Designing an antibody against a UBC core domain-containing protein

The target is a UBC core domain-containing protein from Pentapetalae: MDDGDDIYMRSWTGTIIGPHNSVHEGRIYQLKLFCDKDYPEKPPTVRFHSRVNMTCVNHETGVVEPKKFGILANWQREYTMEDILTQLKKEMAAPHNRKLVQPPEGTYF

We start from this antibody Fv, with VH and VL each numbered sequentially: VH: EVKLEESGGGLVQPGGSMKLSCAASGFTFSKVYMDWVRQSPEKGLEWVAEIENKAENYATNYAESVKGRFTISRDDSRSVVYLQMNNLKPEDTGIYYCTGKQNQYWGQGTTLTVSS VL: DIVLTQSPASLAVSLGQRATISCRASESNSDIDRLTRNWFQQKAGQPPKFLIYATSMLLSGVPARFSGSGSGTDFSLIIHPVEEDDTAVYFCQQANEDSSTFGGGTKLEIK

Structure prediction before any mutation:
């Protein structure tokens, strides 16, 4: 029985413009969001391509760690990719991220 | 070119007061949070105070050793950060540096001596 | 408050050799600590110069012979190969959300 070719990961490209009055201001952050067969019951895997220092982002891989990021940790199937990106933008401006020294613009994971 | 220029240091007796100023240029001052860091032979580098930008409602934080005695403030229209120091103690003696952008910008420092 | 203890207080190293400067924090908050641990260089008569942020990331213009690492309560600055220009005092820092702490400094001399 061969049904493996019916399972494809769907990949989405996201863009975040760094929040005003933050160290991220004016920077463009590129992300990938991967949906497996369990989406939308499970959240997508979210990975920054553009380098960023944030508490919820794995330093080596750029993966947004679900247990450190509320919308992914408490996922609801009606949430959208736009909701994820909006909450990530808010997280960039949060007190625990706002003052972190950031990698050079234009560097990637 | 970024410049931070401190002024207002000098000799003061214990219990006295002093106000330091730091004039900033070469960057968008109003968007950058600012710090004071001091240095003495006995304690090395010691963070003193920080003040956030307008978007963060100019929130401040202080080292425990100076809470209640020191007040950091800023004037975005003049691009100046201040440090009002009251009830000065000998252990406050040192070089006071103005810093900005997560300690990436540093002035040359102004010396405060608290001695009888 | 977090206390940072640097060792050694003073270090003499031959040109071309490896210098290792250690910093130990009195407590650790794992992933957040990695992002807030920094190193500074101060040459005589000058203010501190930022070298390394987020434990291991070099500031622009800092030579590749500088590196940083760390885990748990311990983090280190490594200079290899040591050059004449590296004579300075080195400070570690932990820059938390609402406070910041520096180590006591390590004087590096070239013998």
């Amino acid at each position: 029985m061969d049904d493996g070719d019916d399972i494809y990961m769907r990949s989405w490209t996201g863009t975040i413009i760094g929040p005003h009055n933050s160290v991220h201001e004016g920077r463009i952050y590129q992300l990938k969001l991967f949906c497996d067969k369990d989406y939308p019951e499970k959240p997508p895997t979210v990975r920054f391509h553009s380098r960023v220092n944030m508490t919820c982002v794995n330093h080596e891989t750029g993966v947004v760690e679900p247990k450190k990021f509320g919308i992914l940790a408490n996922w609801q199937r009606e949430y959208t990719m736009e909701d994820i990106l909006t909450q990530l933008k808010k997280e960039m401006a949060a007190p625990h991220n706002r003052k972190l020294v950031q990698p050079p613009e234009g560097t990637y994971f | 070119e970024v410049k931070l220029e401190e002024s207002g240091g000098g000799l003061v007796q214990p219990g006295g007061s002093m106000k330091l100023s730091c004039a900033a240029s070469g960057f968008t001052f109003s968007k950058v949070y600012m710090d004071w860091v001091r240095q003495s032979p006995e304690k090395g580098l010691e963070w003193v105070a920080e003040i956030e930008n307008k978007a963060e409602n100019y929130a401040t934080n202080y080292a425990e050793s100076v809470k209640g005695r020191f007040t950091i403030s800023r004037d975005d229209s003049r691009s100046v950060v201040y440090l009002q120091m009251n009830n000065l103690k000998p252990e406050d003696t040192g070089i006071y540096y103005c810093t900005g952008k997560q300690n990436q910008y540093w002035g040359q420092g102004t010396t405060l001596t608290v001695s009888s | 408050d977090i206390v940072l203890t640097q060792s050694p207080a003073s270090l003499a190293v031959s040109l071309g050799q490896r210098a290792t400067i250690s910093c130990r924090a009195s407590e650790s908050n794992s992933d957040i600590d990695r992002l807030t641990r920094n190193w500074f260089q101060q040459k005589a008569g000058q203010p501190p110069k930022f070298l390394i942020y987020a434990t291991s990331m070099l500031l622009s213009g800092v030579p590749a012979r500088f590196s940083g690492s760390g885990s748990g309560t311990d983090f280190s600055l490594i200079i290899h190969p040591v050059e004449e220009d590296d004579t300075a005092v080195y400070f570690c820092q932990q820059a938390n959300e609402d406070s910041s702490t520096f180590g006591g400094g390590t004087k590096l001399e070239i013998k």

Every structure and outcome here is a computer prediction, untested by experiment.

1. We begin with VH N53D, in CDR-H2, where the asparagine grazes target Asn21. The modelled interface deteriorates sharply. No reliable pose emerges, though the added negative charge may be unwelcome near target Glu25.

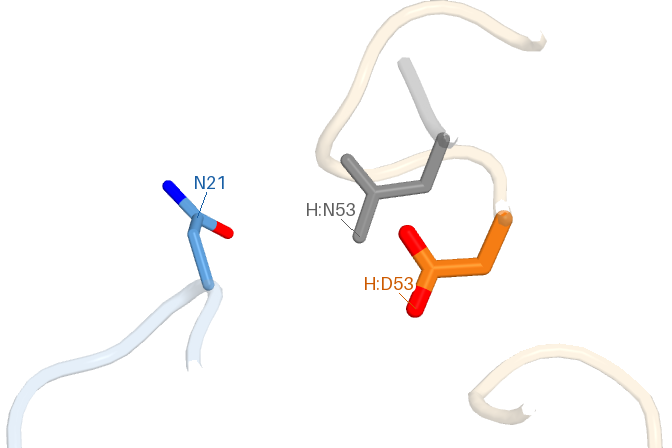
VH N53D beside target Asn21, with the old side chain gray, the new one orange and target residues blue. In every panel, a dashed line is a polar contact in that particular model; the text counts only contacts that most of the models share.

2. Next we pair VH Q102S with VL D31S. The glutamine rests against target Lys99 and Val101, and the aspartate forms a salt bridge with target Lys68. The pair is predicted to be neutral. The VH serine hydrogen-bonds to the Lys99 backbone and the VL serine brushes target Thr55, so neither original side chain seems essential.

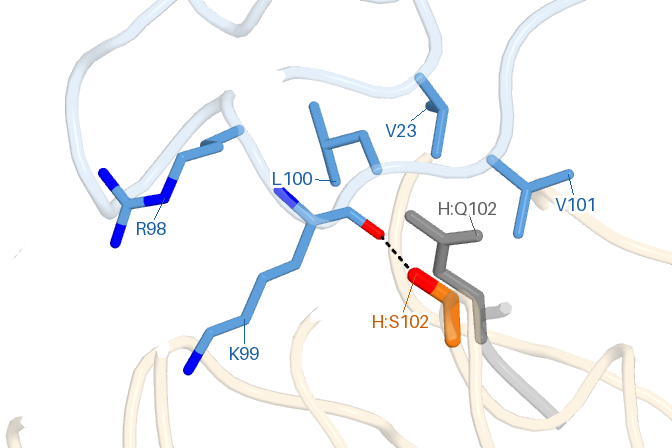
VH Q102S with target Val23, Arg98, Lys99, Leu100 and Val101.

3. VL T36F replaces a CDR-L1 threonine that just reaches target Leu100. This swap is predicted to stabilize the complex, and we keep it. The ring lies against target Thr55, Lys99 and Leu100, probably burying nonpolar surface that threonine leaves uncovered.

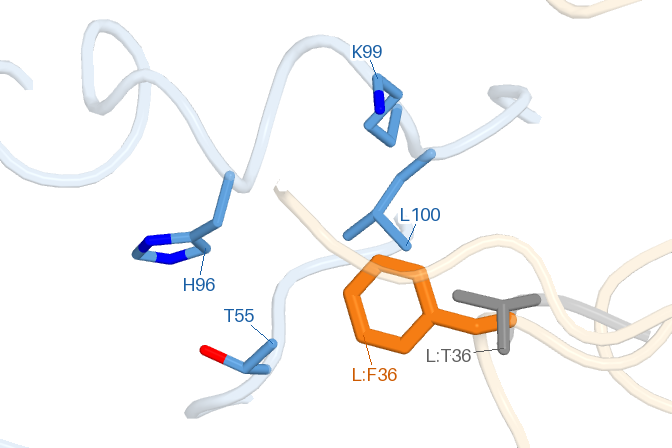
VL T36F with target Thr55, His96, Lys99 and Leu100.

4. VH N53R changes an asparagine that now hydrogen-bonds to target Asn21. It underperforms badly in silico. Yet the arginine makes a salt bridge with target Glu25 and hydrogen-bonds to the target Ser22 backbone. VH Lys31 and Glu52 give up contacts with target Arg98, but the contacts hardly explain so large a drop.

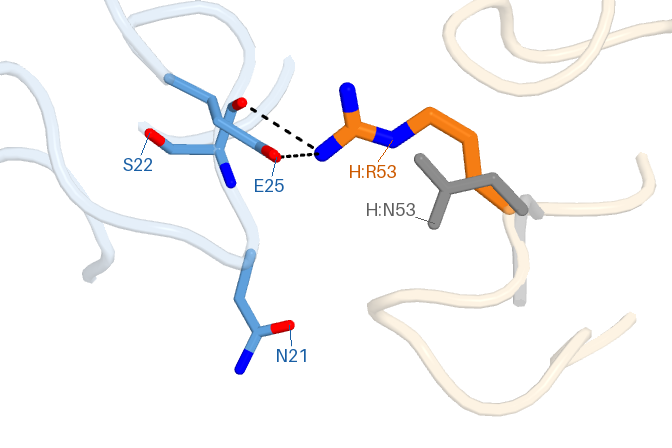
VH N53R with target Asn21, Ser22 and Glu25, the old binder overlaid on the new pose.

5. Now VH N53D comes with VL A95V. The asparagine hydrogen-bonds to target Asn21, while the CDR-L3 alanine skims target Lys99. This design is less likely to bind, by the model. Valine packs against Lys99, but aspartate finds no stable partner. Trial 1 makes aspartate the likelier cause.

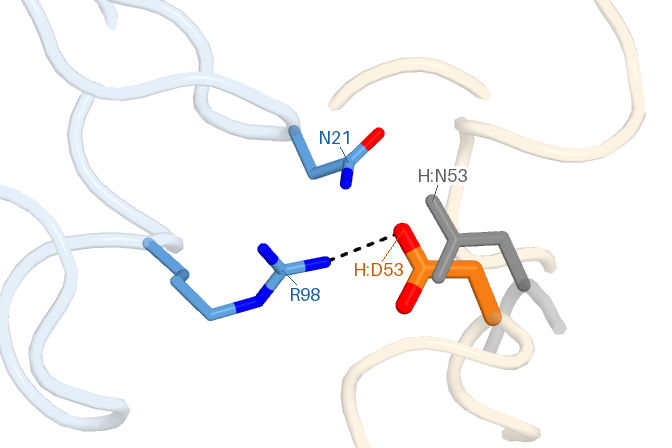
VH N53D with target Asn21 and Arg98.

6. We combine VH E56D and VL Y53F. The glutamate hydrogen-bonds to target Asn21 and leans on Arg98, and the framework tyrosine covers target Val101 and Gln102. The pair is predicted to be strongly deleterious. With no dependable pose, we cannot separate the shortened acid from the missing hydroxyl.

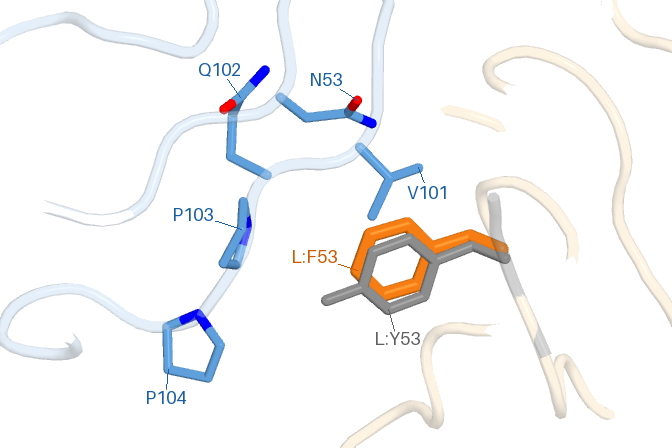
VL Y53F with target Asn53, Val101, Gln102, Pro103 and Pro104.

7. VH E52G removes a CDR-H2 side chain that lies along target Arg98 and pairs with its charge. The swap is predicted to destabilize the complex severely, and the pose becomes uncertain. Glycine probably costs both the salt bridge and the packing, and may loosen the loop.

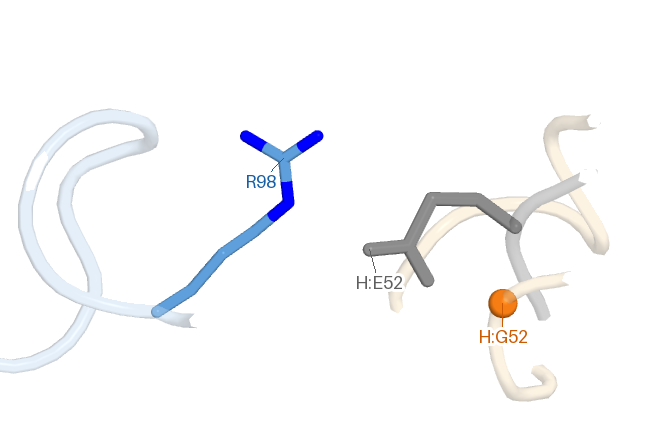
VH E52G beside target Arg98.

8. Here we try VH E56L with VL A95F. The glutamate contacts target Asn21 and Arg98, and the alanine only skims target Lys99. The modelled interface improves, so both swaps stay. Leucine packs against Arg98, and phenylalanine against Lys99 and target Leu100. Long basic side chains have hydrocarbon stems that may suit such partners, but we cannot credit either swap alone.

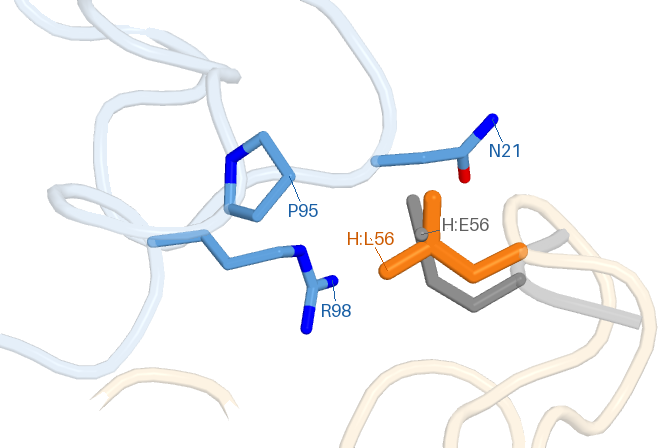
VH E56L with target Asn21, Pro95 and Arg98.

9. VH A55S adds a hydroxyl to a CDR-H2 alanine resting on target Asn21. The predicted effect is negligible. Serine makes the same contact, and its hydroxyl apparently adds little.

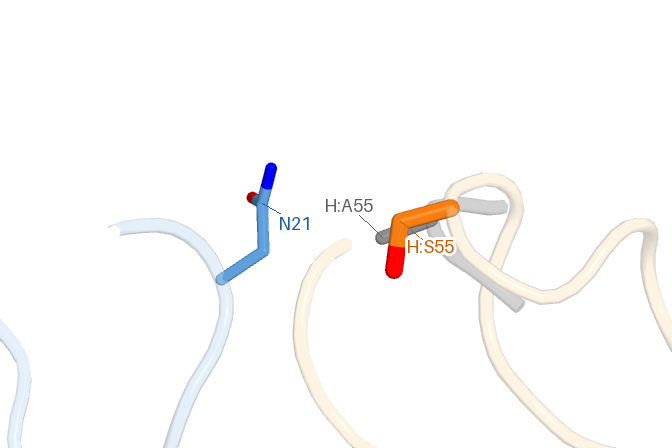
VH A55S beside target Asn21.

10. VL R34K alters a CDR-L1 arginine lying against target His59. It performs about equally in silico. Lysine holds no lasting contact, but VL Leu35 and Met57 now touch His59, which may compensate.

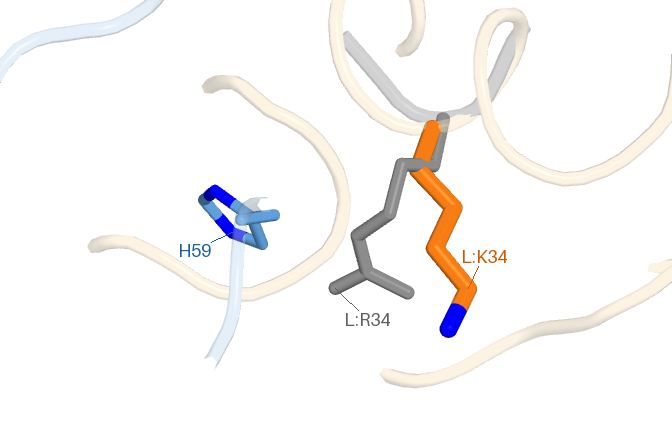
VL R34K beside target His59.

11. We put VH N53R and VH A55S together. In the best design so far, the asparagine grazes target Asn21 and the alanine rests on it. The pair is predicted to be beneficial, and we carry both forward. Arginine hydrogen-bonds to the backbone of target His20 and Ser22 and pairs with Glu25, while serine stays on Asn21. Serine alone was neutral, which points to the arginine. Given trial 4, its benefit seems to depend on Ser55, the swaps from trial 8, or both.

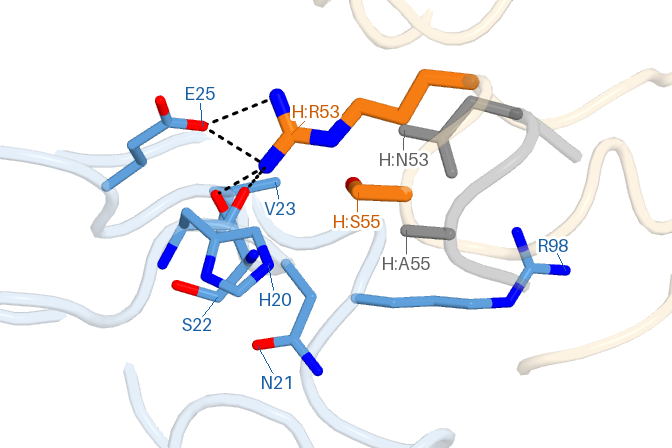
VH N53R and A55S with target His20, Asn21, Ser22, Val23, Glu25 and Arg98.

12. VH Y33S and VL F95P replace two rings that lie against target Lys99, the phenylalanine also covering Leu100. By the model, this design is far less likely to bind. Serine has no stable contact, and proline scarcely reaches Leu100. Uncovering Lys99 is a plausible cause, although proline may also distort CDR-L3.

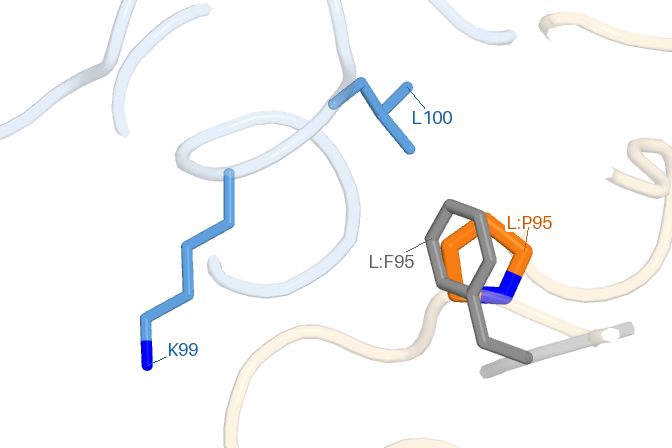
VL F95P with target Lys99 and Leu100.

13. Next come VH Y33R and VL Y53P. The VH tyrosine sits against target Lys99, and the VL tyrosine against target Val101 and Gln102. The modelled interface deteriorates greatly. The antibody adopts a different pose, with proline on target Thr107 and arginine lacking a steady partner. Losing either ring, or placing a positive charge near Lys99, could be responsible.

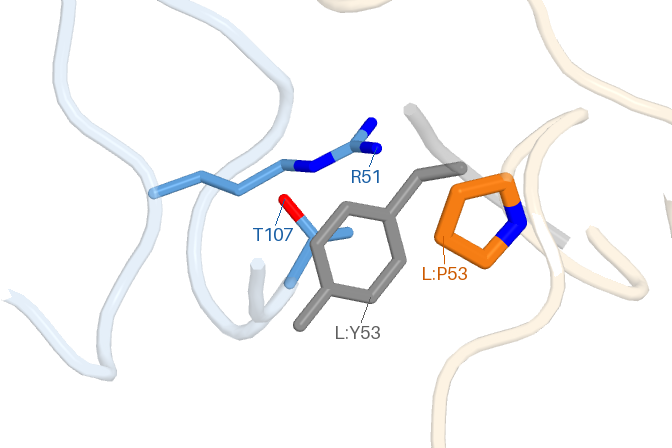
VL Y53P with target Arg51 and Thr107, the old binder overlaid on the new pose.

14. VL L35N puts an amide in place of a CDR-L1 leucine touching target Asn53, Thr55 and Leu100. The prediction is essentially unchanged. Asparagine hydrogen-bonds to target Asn53 and keeps the other contacts, so this partly polar patch seems to accept either chemistry.

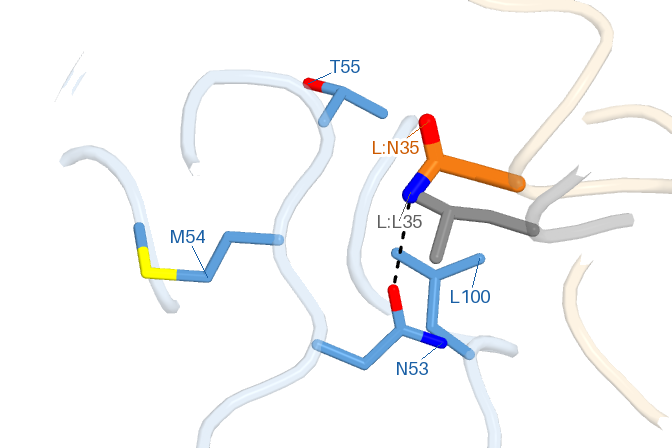
VL L35N with target Asn53, Met54, Thr55 and Leu100.

15. We now pair VL D31N with VL I32D. The aspartate forms a salt bridge with target Lys68 but sits close to the like-charged target Glu65, and the isoleucine touches target Thr55 and Lys68. Together they are predicted to be neutral. VL Asp32 takes over the salt bridge while Asn31 brushes Lys68, apparently an even exchange.

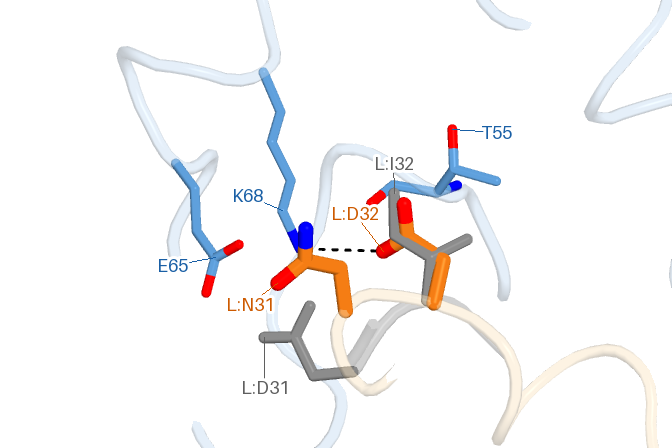
VL D31N and I32D with target Thr55, Glu65 and Lys68.

16. VL M57I changes a CDR-L2 methionine resting on target Pro103. It underperforms in silico. Isoleucine loses Pro103 and merely grazes target His59, while VL Leu35 slips off target Asn53 and Leu100. The shorter, branched side chain probably lacks methionine's reach.

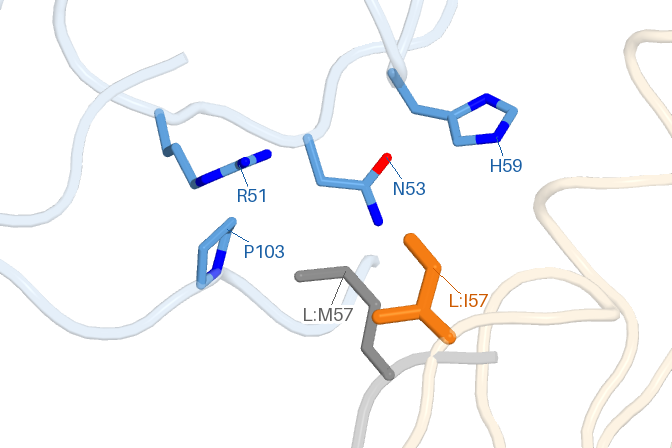
VL M57I with target Arg51, Asn53, His59 and Pro103.

17. VH S55L and VL I32R replace the serine on target Asn21 and the isoleucine on target Thr55 and Lys68. The modelled interface holds steady. Leucine settles against target His20, and arginine only brushes Lys68, suggesting that both positions are tolerant.

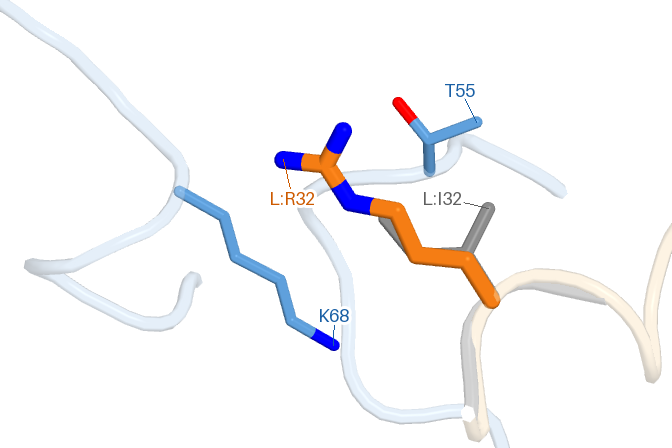
VL I32R with target Thr55 and Lys68.

The best design overall comes from trial 11 and carries VH N53R, A55S and E56L with VL T36F and A95F. It far outperforms the start in silico, and its interface is predicted with confidence: VH: EVKLEESGGGLVQPGGSMKLSCAASGFTFSKVYMDWVRQSPEKGLEWVAEIERKSLNYATNYAESVKGRFTISRDDSRSVVYLQMNNLKPEDTGIYYCTGKQNQYWGQGTTLTVSS VL: DIVLTQSPASLAVSLGQRATISCRASESNSDIDRLFRNWFQQKAGQPPKFLIYATSMLLSGVPARFSGSGSGTDFSLIIHPVEEDDTAVYFCQQFNEDSSTFGGGTKLEIK

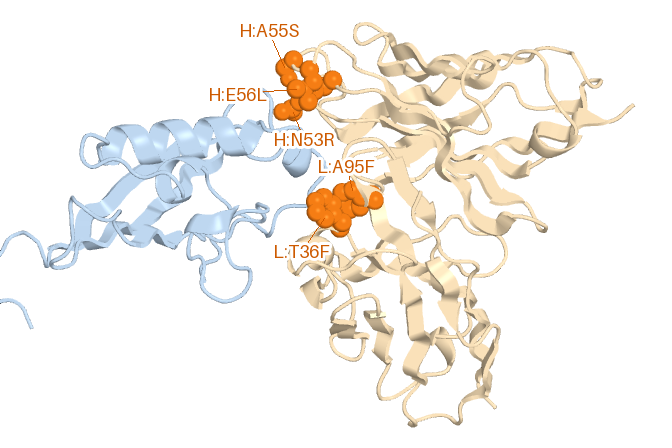
The final complex, with the target pale blue, the antibody pale orange and the changed side chains as orange spheres.

So what does this target want? The predictions favor a binder that grips target Arg98, Lys99 and Leu100 with acids and aromatic rings. VH Glu50 and Glu52 supply the negative charge, while VH Tyr33 and VL Phe36 and Phe95 supply the rings. Glu52 and Phe36 have the clearest support, since each was tested by a single swap. Further along, VL Phe50 and Tyr53 cover target Val101, and the long, flexible VL Met57 reaches Pro103.

Near target Glu25, the predictions favor arginine at VH 53, but only as seen alongside VH Ser55 and Leu56 and VL Phe95. They leave room for variation at VH 55 and 102 and at VL 31, 32, 34 and 35. They argue against aspartate at VH 53, glycine at VH 52 and isoleucine at VL 57. They also discourage replacing VH Tyr33, VL Tyr53 or VL Phe95, though that evidence comes only from paired swaps.